The nanobody discussed here covers a face of β-strands, and the loops at its edges, on an ACT domain-containing protein from Telmatospirillum. That surface mixes hydrophobic, polar and charged side chains.

Target sequence: MNAALPPTLTTHLVSVVADADPGLLARLSGVLARLEILPLQIYSRLHQDAERRGGQADDNSAHLEIDLYLSAASAGNKDRLVALLRAMVGVESVATSA

Starting nanobody: QVQLVESVGGLVQPGDSLRLSCAASGPDFDLYAVAWFRQVPGKEREFVSHISLRGFTDYADSVEGRFTISRDSAKRTVYLQMNTLAPEDTAAYYCAARLGQPGNYEDPADYDSWGQGTLVTVSS

This is the structural model for those sequences.
């Protein structure tokens, strides 16, 4: 299957780096539900090797990298989503499209 | 709509080092994953290295420990530091990018923006 191309509609990306905590995905889903956001795609990847993050030696724990692809209809709630995610326990940082 | 330009490659001797750069133009560079691929004539493009938009890196087994990928947001540039070069590293090197995390970072089909390629020759 070579259909792994991202949707060209993903101009509204919210990218989260968080602690590798199984409860984090449940809490993230809860925020999405609270804001009534249904992402077009959610992608997550577990990174277990701190060496592969540019050598941040004081952070040897595993991390989740989570990308949320939002429709234009959901983008009206993007700022509130980002604020709630940045306040969430276990979230290290959130990057978003302009 | 990111556009990518690789630095000039070169002719080097075994054991030498070379740094390639991939300069990006266009908006939202910080949200693009970038990868390097290489191609020897008559063969498919081979995965070399990947850096996610959040800075997580991956390497092909054949280059791990010798090559280092990094990114500089201020310069909108991704670098590939290639150390301990050997004749088998001779290839055309391509940078590629996509918005967000690729589903399979080793698959060229996951990337929608490509540089023109730059030739690296390691003498035998």
């Amino acid at each position: 299957m070579n259909a792994a191309l991202p949707p060209t509609l993903t101009t509204h990306l919210v990218s989260v780096v968080a602690d590798a905590d199984p409860g984090l995905l449940a809490r993230l889903s809860g925020v999405l539900a609270r804001l009534e956001i249904l992402p077009l795609q959610i992608y997550s990847r577990l990174h277990q090797d701190a060496e592969r993050r540019g050598g941040q030696a004081d952070d040897n724990s595993a991390h989740l990298e989570i990308d949320l692809y939002l429709s234009a209809a959901s983008a009206g709630n993007k700022d509130r989503l980002v604020a709630l995610l940045r306040a969430m326990v276990g979230v290290e940082s959130v990057a978003t499209s302009a | 709509q990111v556009q990518l330009v690789e630095s000039v490659g070169g002719l080097v001797q075994p054991g030498d080092s070379l740094r390639l750069s991939c300069a990006a133009s266009g908006p939202d560079f910080d949200l693009y994953a970038v990868a390097w691929f290489r191609q020897v004539p008559g063969k498919e493009r081979e995965f070399v290295s990947h850096i996610s938009l959040r800075g997580f890196t991956d390497y092909a087994d054949s280059v791990e420990g010798r090559f280092t990928i990094s990114r500089d947001s201020a310069k909108r540039t991704v670098y590939l530091q290639m150390n301990t070069l050997a004749p088998e590293d001779t290839a055309a090197y391509y940078c590629a990018a996509r918005l967000g995390q690729p589903g399979n970072y080793e698959d060229p089909a996951d990337y929608d923006s490509w540089g023109q390629g730059t030739l690296v020759t390691v003498s035998s």

Every structure and binding effect below is computed, with none measured. Numbering is sequential along each chain, without an antibody scheme. Each design makes edits to the current lead, initially the starting nanobody.

Problem: What happens with F56T in CDR2 and L99V in CDR3?

Solution: Predicted binding is much weaker, and both edits are dropped. Binder F56 lies against target V17, H47, R53, H63 and E65, while binder L99 touches target L13. Smaller side chains may cover these patches poorly, but no reliable structure emerges to show it.

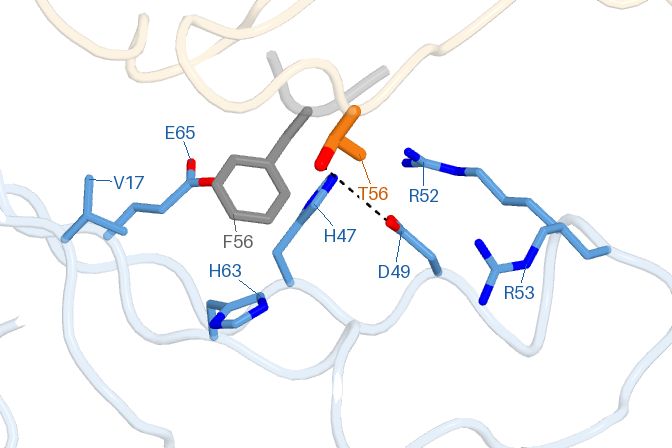
F56T near target V17, H47 and H63, with the old side chain gray, the new one orange and target residues blue. Only one of the repeated predictions is pictured each time, with dashes for its possible hydrogen bonds; only those that persist from model to model count as bonds in the text.

Problem: What about F56H with A109L in CDR3?

Solution: The calculation strongly disfavors this pair, so the lead stays. Binder A109 has no lasting target contact, which casts suspicion on replacing the phenyl ring with a smaller, more polar histidine. The pose is too uncertain to check.

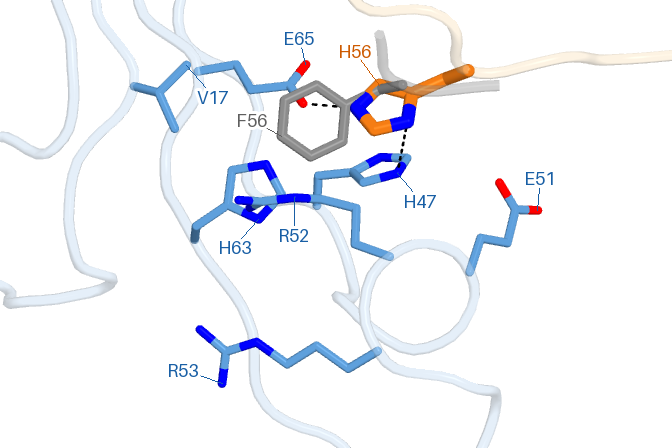
F56H beside target V17, H47, H63 and E65.

Problem: How do D58Y in CDR2 and Q101N in CDR3 fare?

Solution: Predicted binding is improved, making this the current lead. Binder Y58 trades a salt bridge to target R45 for packing against target R45, H47 and R52, plus a hydrogen bond to H47. Binder Q101 bonds to target D67 and Y69 through its backbone; the shorter N101 keeps the D67 link and adds side-chain hydrogen bonds to target E65 and D67. Either edit could be responsible.

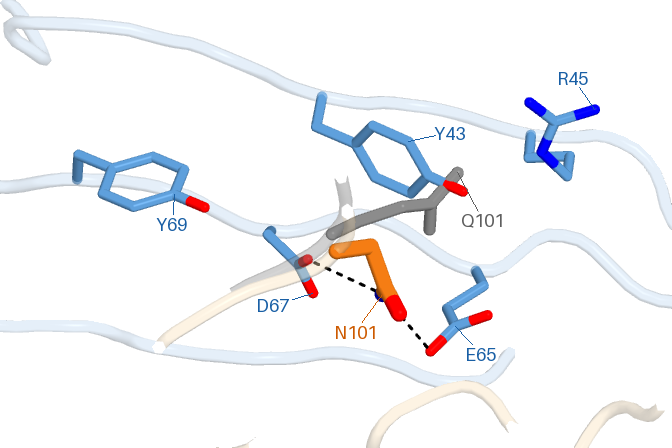
Q101N among target Y43, E65, D67 and Y69.

Problem: What does R54N in CDR2 do?

Solution: It is expected to enhance affinity and joins the current lead. Arginine hydrogen-bonds to target S93 and the backbone of target S15. Asparagine instead bonds to the side chains of target S15 and E65, still resting on target V17. The compact amide may fit more closely, since neighboring binder L53 now packs against S15.

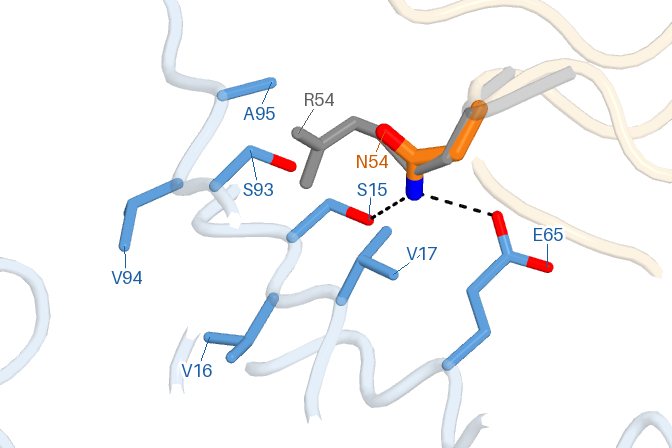
R54N with target S15, V17, E65 and S93.

Problem: How does T57D, also in CDR2, compare?

Solution: Predicted binding is reduced, and threonine stays. Its hydrogen bonds with target R52, including one between backbones, vanish, leaving aspartate only grazing target H47. A nearby arginine evidently does not guarantee a salt bridge.

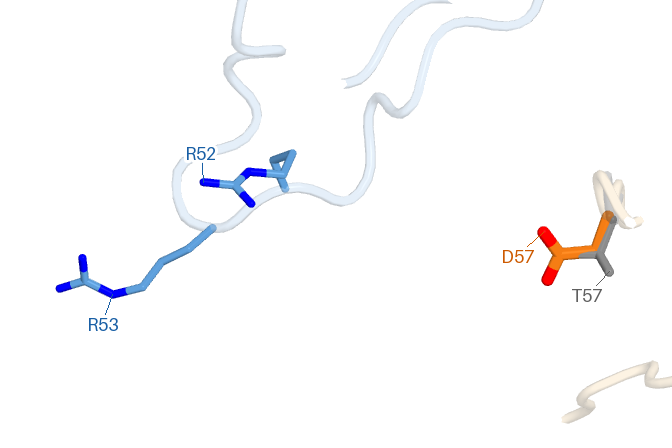
T57D near target R52 and R53.

Problem: What follows from S52R in CDR2 with N101Y?

Solution: The pair is predicted to be severely damaging and is discarded. In the lead, binder S52 and N101 both hydrogen-bond to target E65. Bulky replacements may crowd this polar site, though the design cannot be placed with confidence.

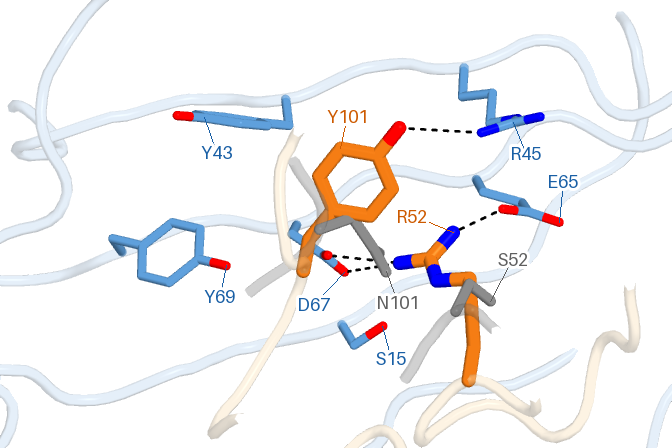
S52R and N101Y around target Y43, E65 and D67.

Problem: What is the effect of G103P in CDR3?

Solution: Predicted binding is essentially unchanged, so glycine remains. Proline preserves a backbone hydrogen bond to target R45 and adds packing and a backbone bond to target Y43. Binder N54 and P102 each lose a backbone bond, perhaps offsetting the gains.

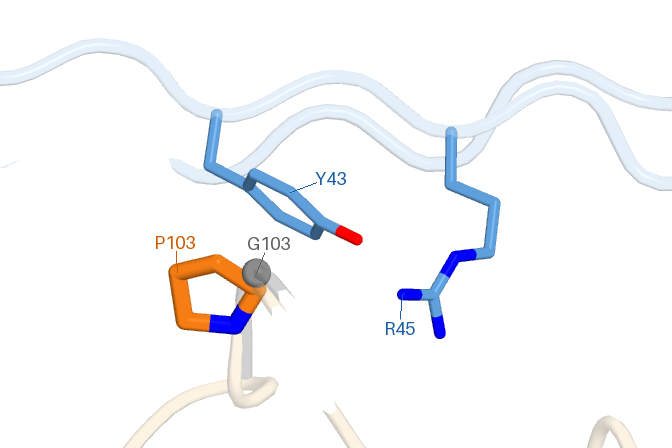
G103P beside target Y43 and R45.

Problem: What if L53A in CDR2 accompanies L99I?

Solution: The design is expected to reduce affinity sharply and is set aside. Alanine loses leucine's packing against target S15, and isoleucine only brushes target L13. Reach and branching may matter as well as hydrophobicity.

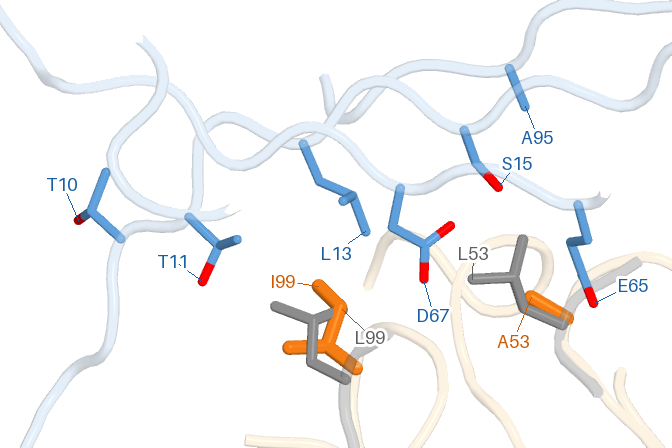
L53A and L99I near target L13, S15 and E65.

Problem: How about D30H in CDR1 with the reversal Y58D?

Solution: Predicted binding is stronger, and this becomes the current lead. Where binder D30 has no stable contact, histidine hydrogen-bonds to the backbone of target T96. Binder D58 gives up tyrosine's contacts with target H47 and R52 but recovers its salt bridge to target R45. The two contributions cannot be separated.

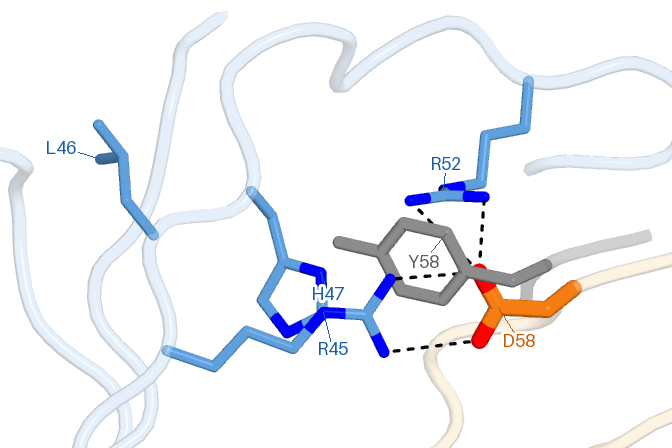
Y58D among target R45, H47 and R52.

Problem: What does the reversal N54R do in this setting?

Solution: It is disfavored by the calculation, so asparagine stays. Arginine regains target S93 but loses the side-chain hydrogen bonds to target S15 and E65, and binder L53 slips off S15. This again suggests the amide fits better.

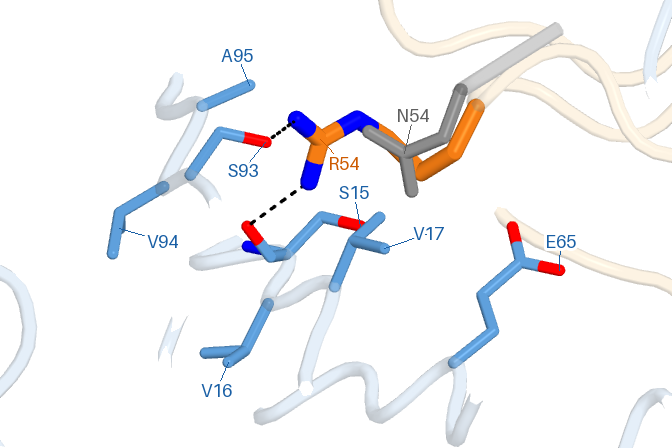
N54R beside target S15, E65 and S93.

Problem: How does T57S fare?

Solution: It is predicted to be tolerated, with no clear gain, and is not kept. In the current lead, binder T57 only skims target R52 and R53. Serine restores hydrogen bonds with R52, so those bonds appear to add little here.

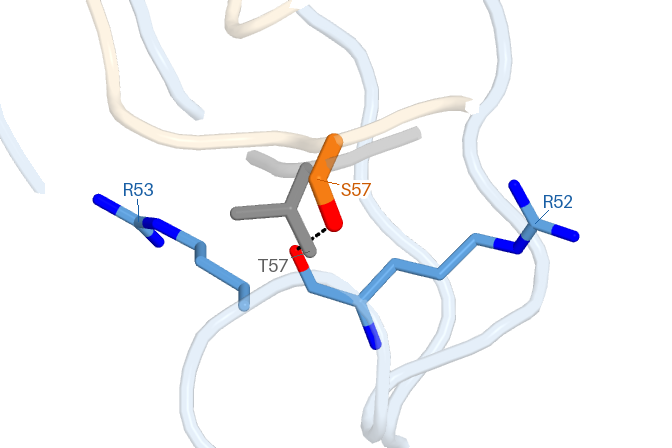
T57S next to target R52 and R53.

Problem: What comes of H30E with L53F?

Solution: Predicted binding is far weaker, and the lead stands. Glutamate loses the bond to the backbone of target T96. Phenylalanine keeps target S15 and reaches target L13, but binder L99 loses L13 and binder L31 loses target A95. The ring may displace its neighbors.

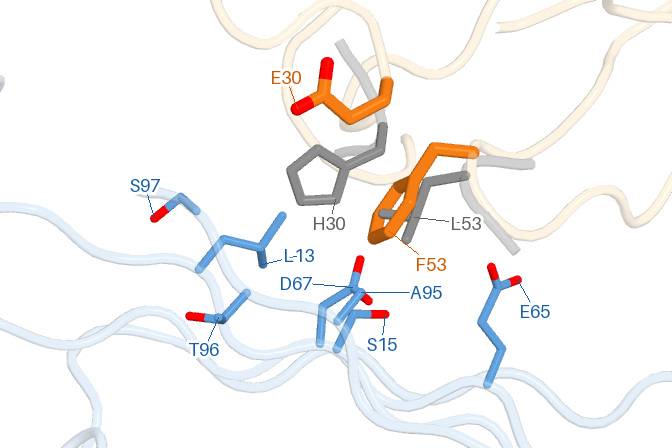
H30E and L53F with target L13, S15, A95 and T96.

Problem: What about F56Y with G100N in CDR3?

Solution: This pair is strongly disfavored by the calculation and dropped. Tyrosine gains a hydrogen bond to target R52 but leaves target H63. Asparagine packs against target L13, D67 and Y69, which glycine hardly reaches, while binder N101 loses its backbone bond to D67. These mixed changes do not clearly explain so large an effect.

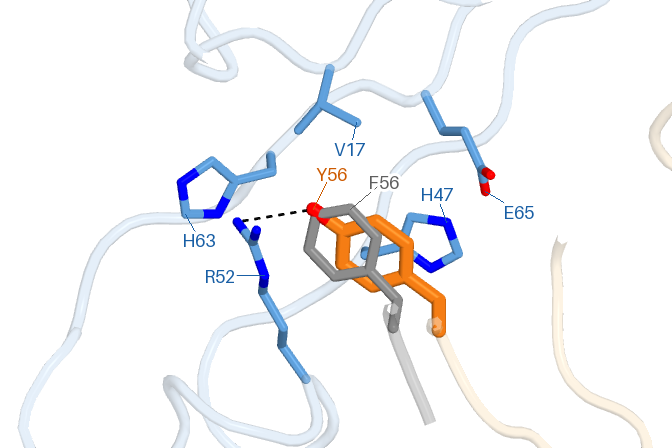
F56Y among target V17, H47, R52 and H63.

Problem: How do L99G and G100A act together?

Solution: Predicted binding is greatly reduced, so neither carries forward. Glycine cannot replace leucine's contact with target L13. Although binder A100 makes a backbone bond to target T11, the pose shifts, and binder H30, L31 and N101 all lose contacts. Binder L99 may help position the whole interface.

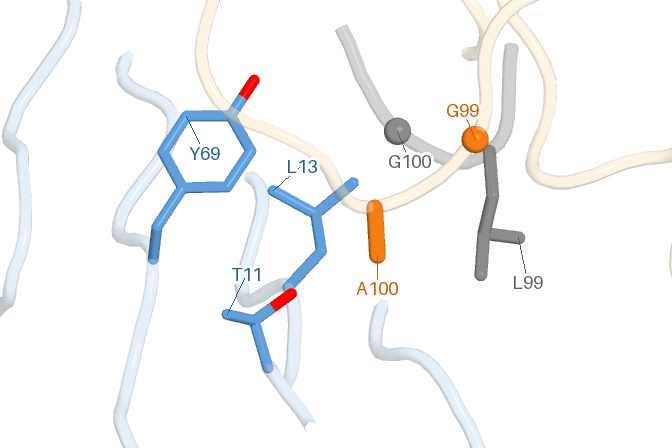
L99G and G100A near target T11, L13 and Y69, with the old binder laid onto the new pose.

Problem: What happens with L31V in CDR1 and G103I?

Solution: Predicted binding is about the same, and the lead is retained. Valine touches target L13, A95, T96 and S97 just as leucine does. Isoleucine, like glycine, scarcely meets target Y43.

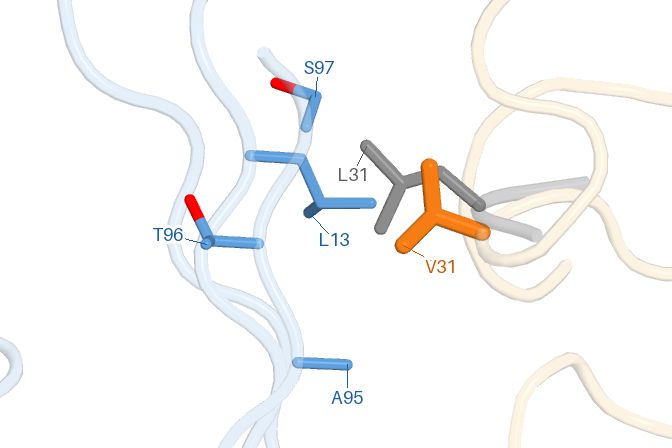
L31V against target L13, A95, T96 and S97.

Problem: What does N54T do?

Solution: It is expected to reduce affinity and is left out. Threonine still touches target V17 and hydrogen-bonds to target E65, but loses the bond to target S15. Asparagine's longer amide seems better able to bridge both polar partners.

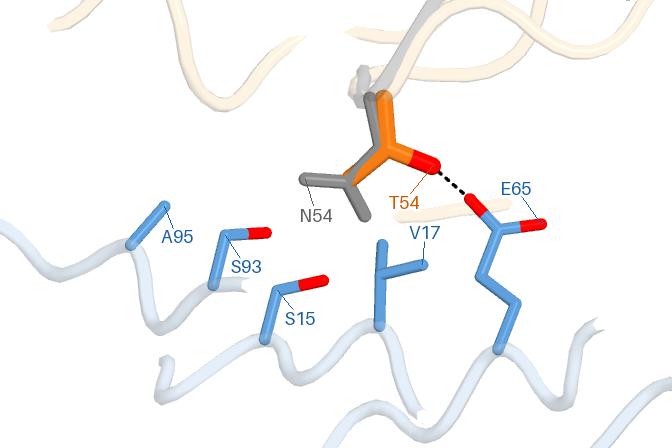
N54T beside target S15, V17 and E65.

Problem: How do D28E in CDR1 and F56W compare with the lead?

Solution: The pair is predicted to be tolerated without clear benefit, and is not adopted. Glutamate turns a glancing contact into packing against target S97 and a hydrogen bond to the backbone of target A98. Tryptophan covers phenylalanine's patch plus target R53. Why the extra contacts add so little is unclear.

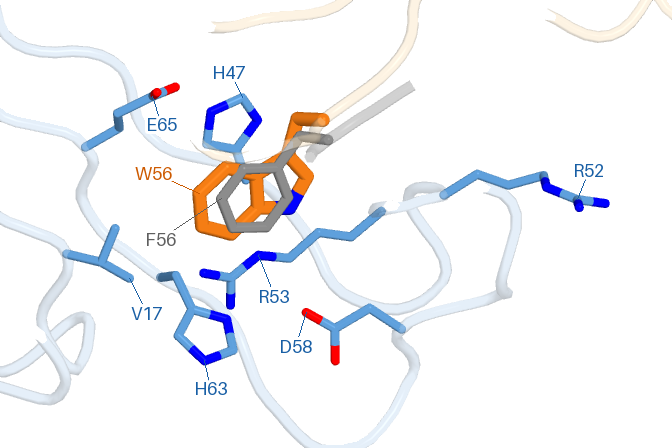
F56W among target V17, H47, R53 and H63.

The best design overall carries D30H, R54N and Q101N. Its predicted binding is much stronger than that of the starting nanobody, and its interface is modelled with confidence.

Final sequence: QVQLVESVGGLVQPGDSLRLSCAASGPDFHLYAVAWFRQVPGKEREFVSHISLNGFTDYADSVEGRFTISRDSAKRTVYLQMNTLAPEDTAAYYCAARLGNPGNYEDPADYDSWGQGTLVTVSS

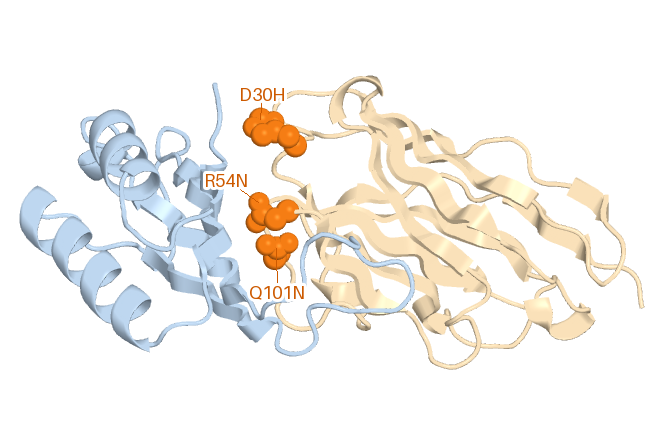
The final complex, with the target pale blue, the binder pale orange and side chains that differ from the start as orange spheres.

For this target, the predictions favor compact polar side chains facing target S15, E65 and D67, supplied by binder S52, N54 and N101. The evidence is clearest at binder position 54, where asparagine outperforms arginine and threonine in single edits. Binder H30 bonds to the backbone of target T96, and binder D58 and Y105 meet target R45, though their separate contributions are unknown.

Around this polar center, the predictions favor hydrophobic cover from the binder: phenylalanine or tryptophan at 56 over target V17, H47 and H63, leucine at 53 and 99 against target S15 and L13 respectively, and leucine or valine at 31. They argue against aspartate at binder position 57. With less certainty, because these edits come in pairs, they also argue against smaller or more polar residues at 56, bulky ones at 52 and 101, glutamate at 30, and replacing leucine at 53 or 99.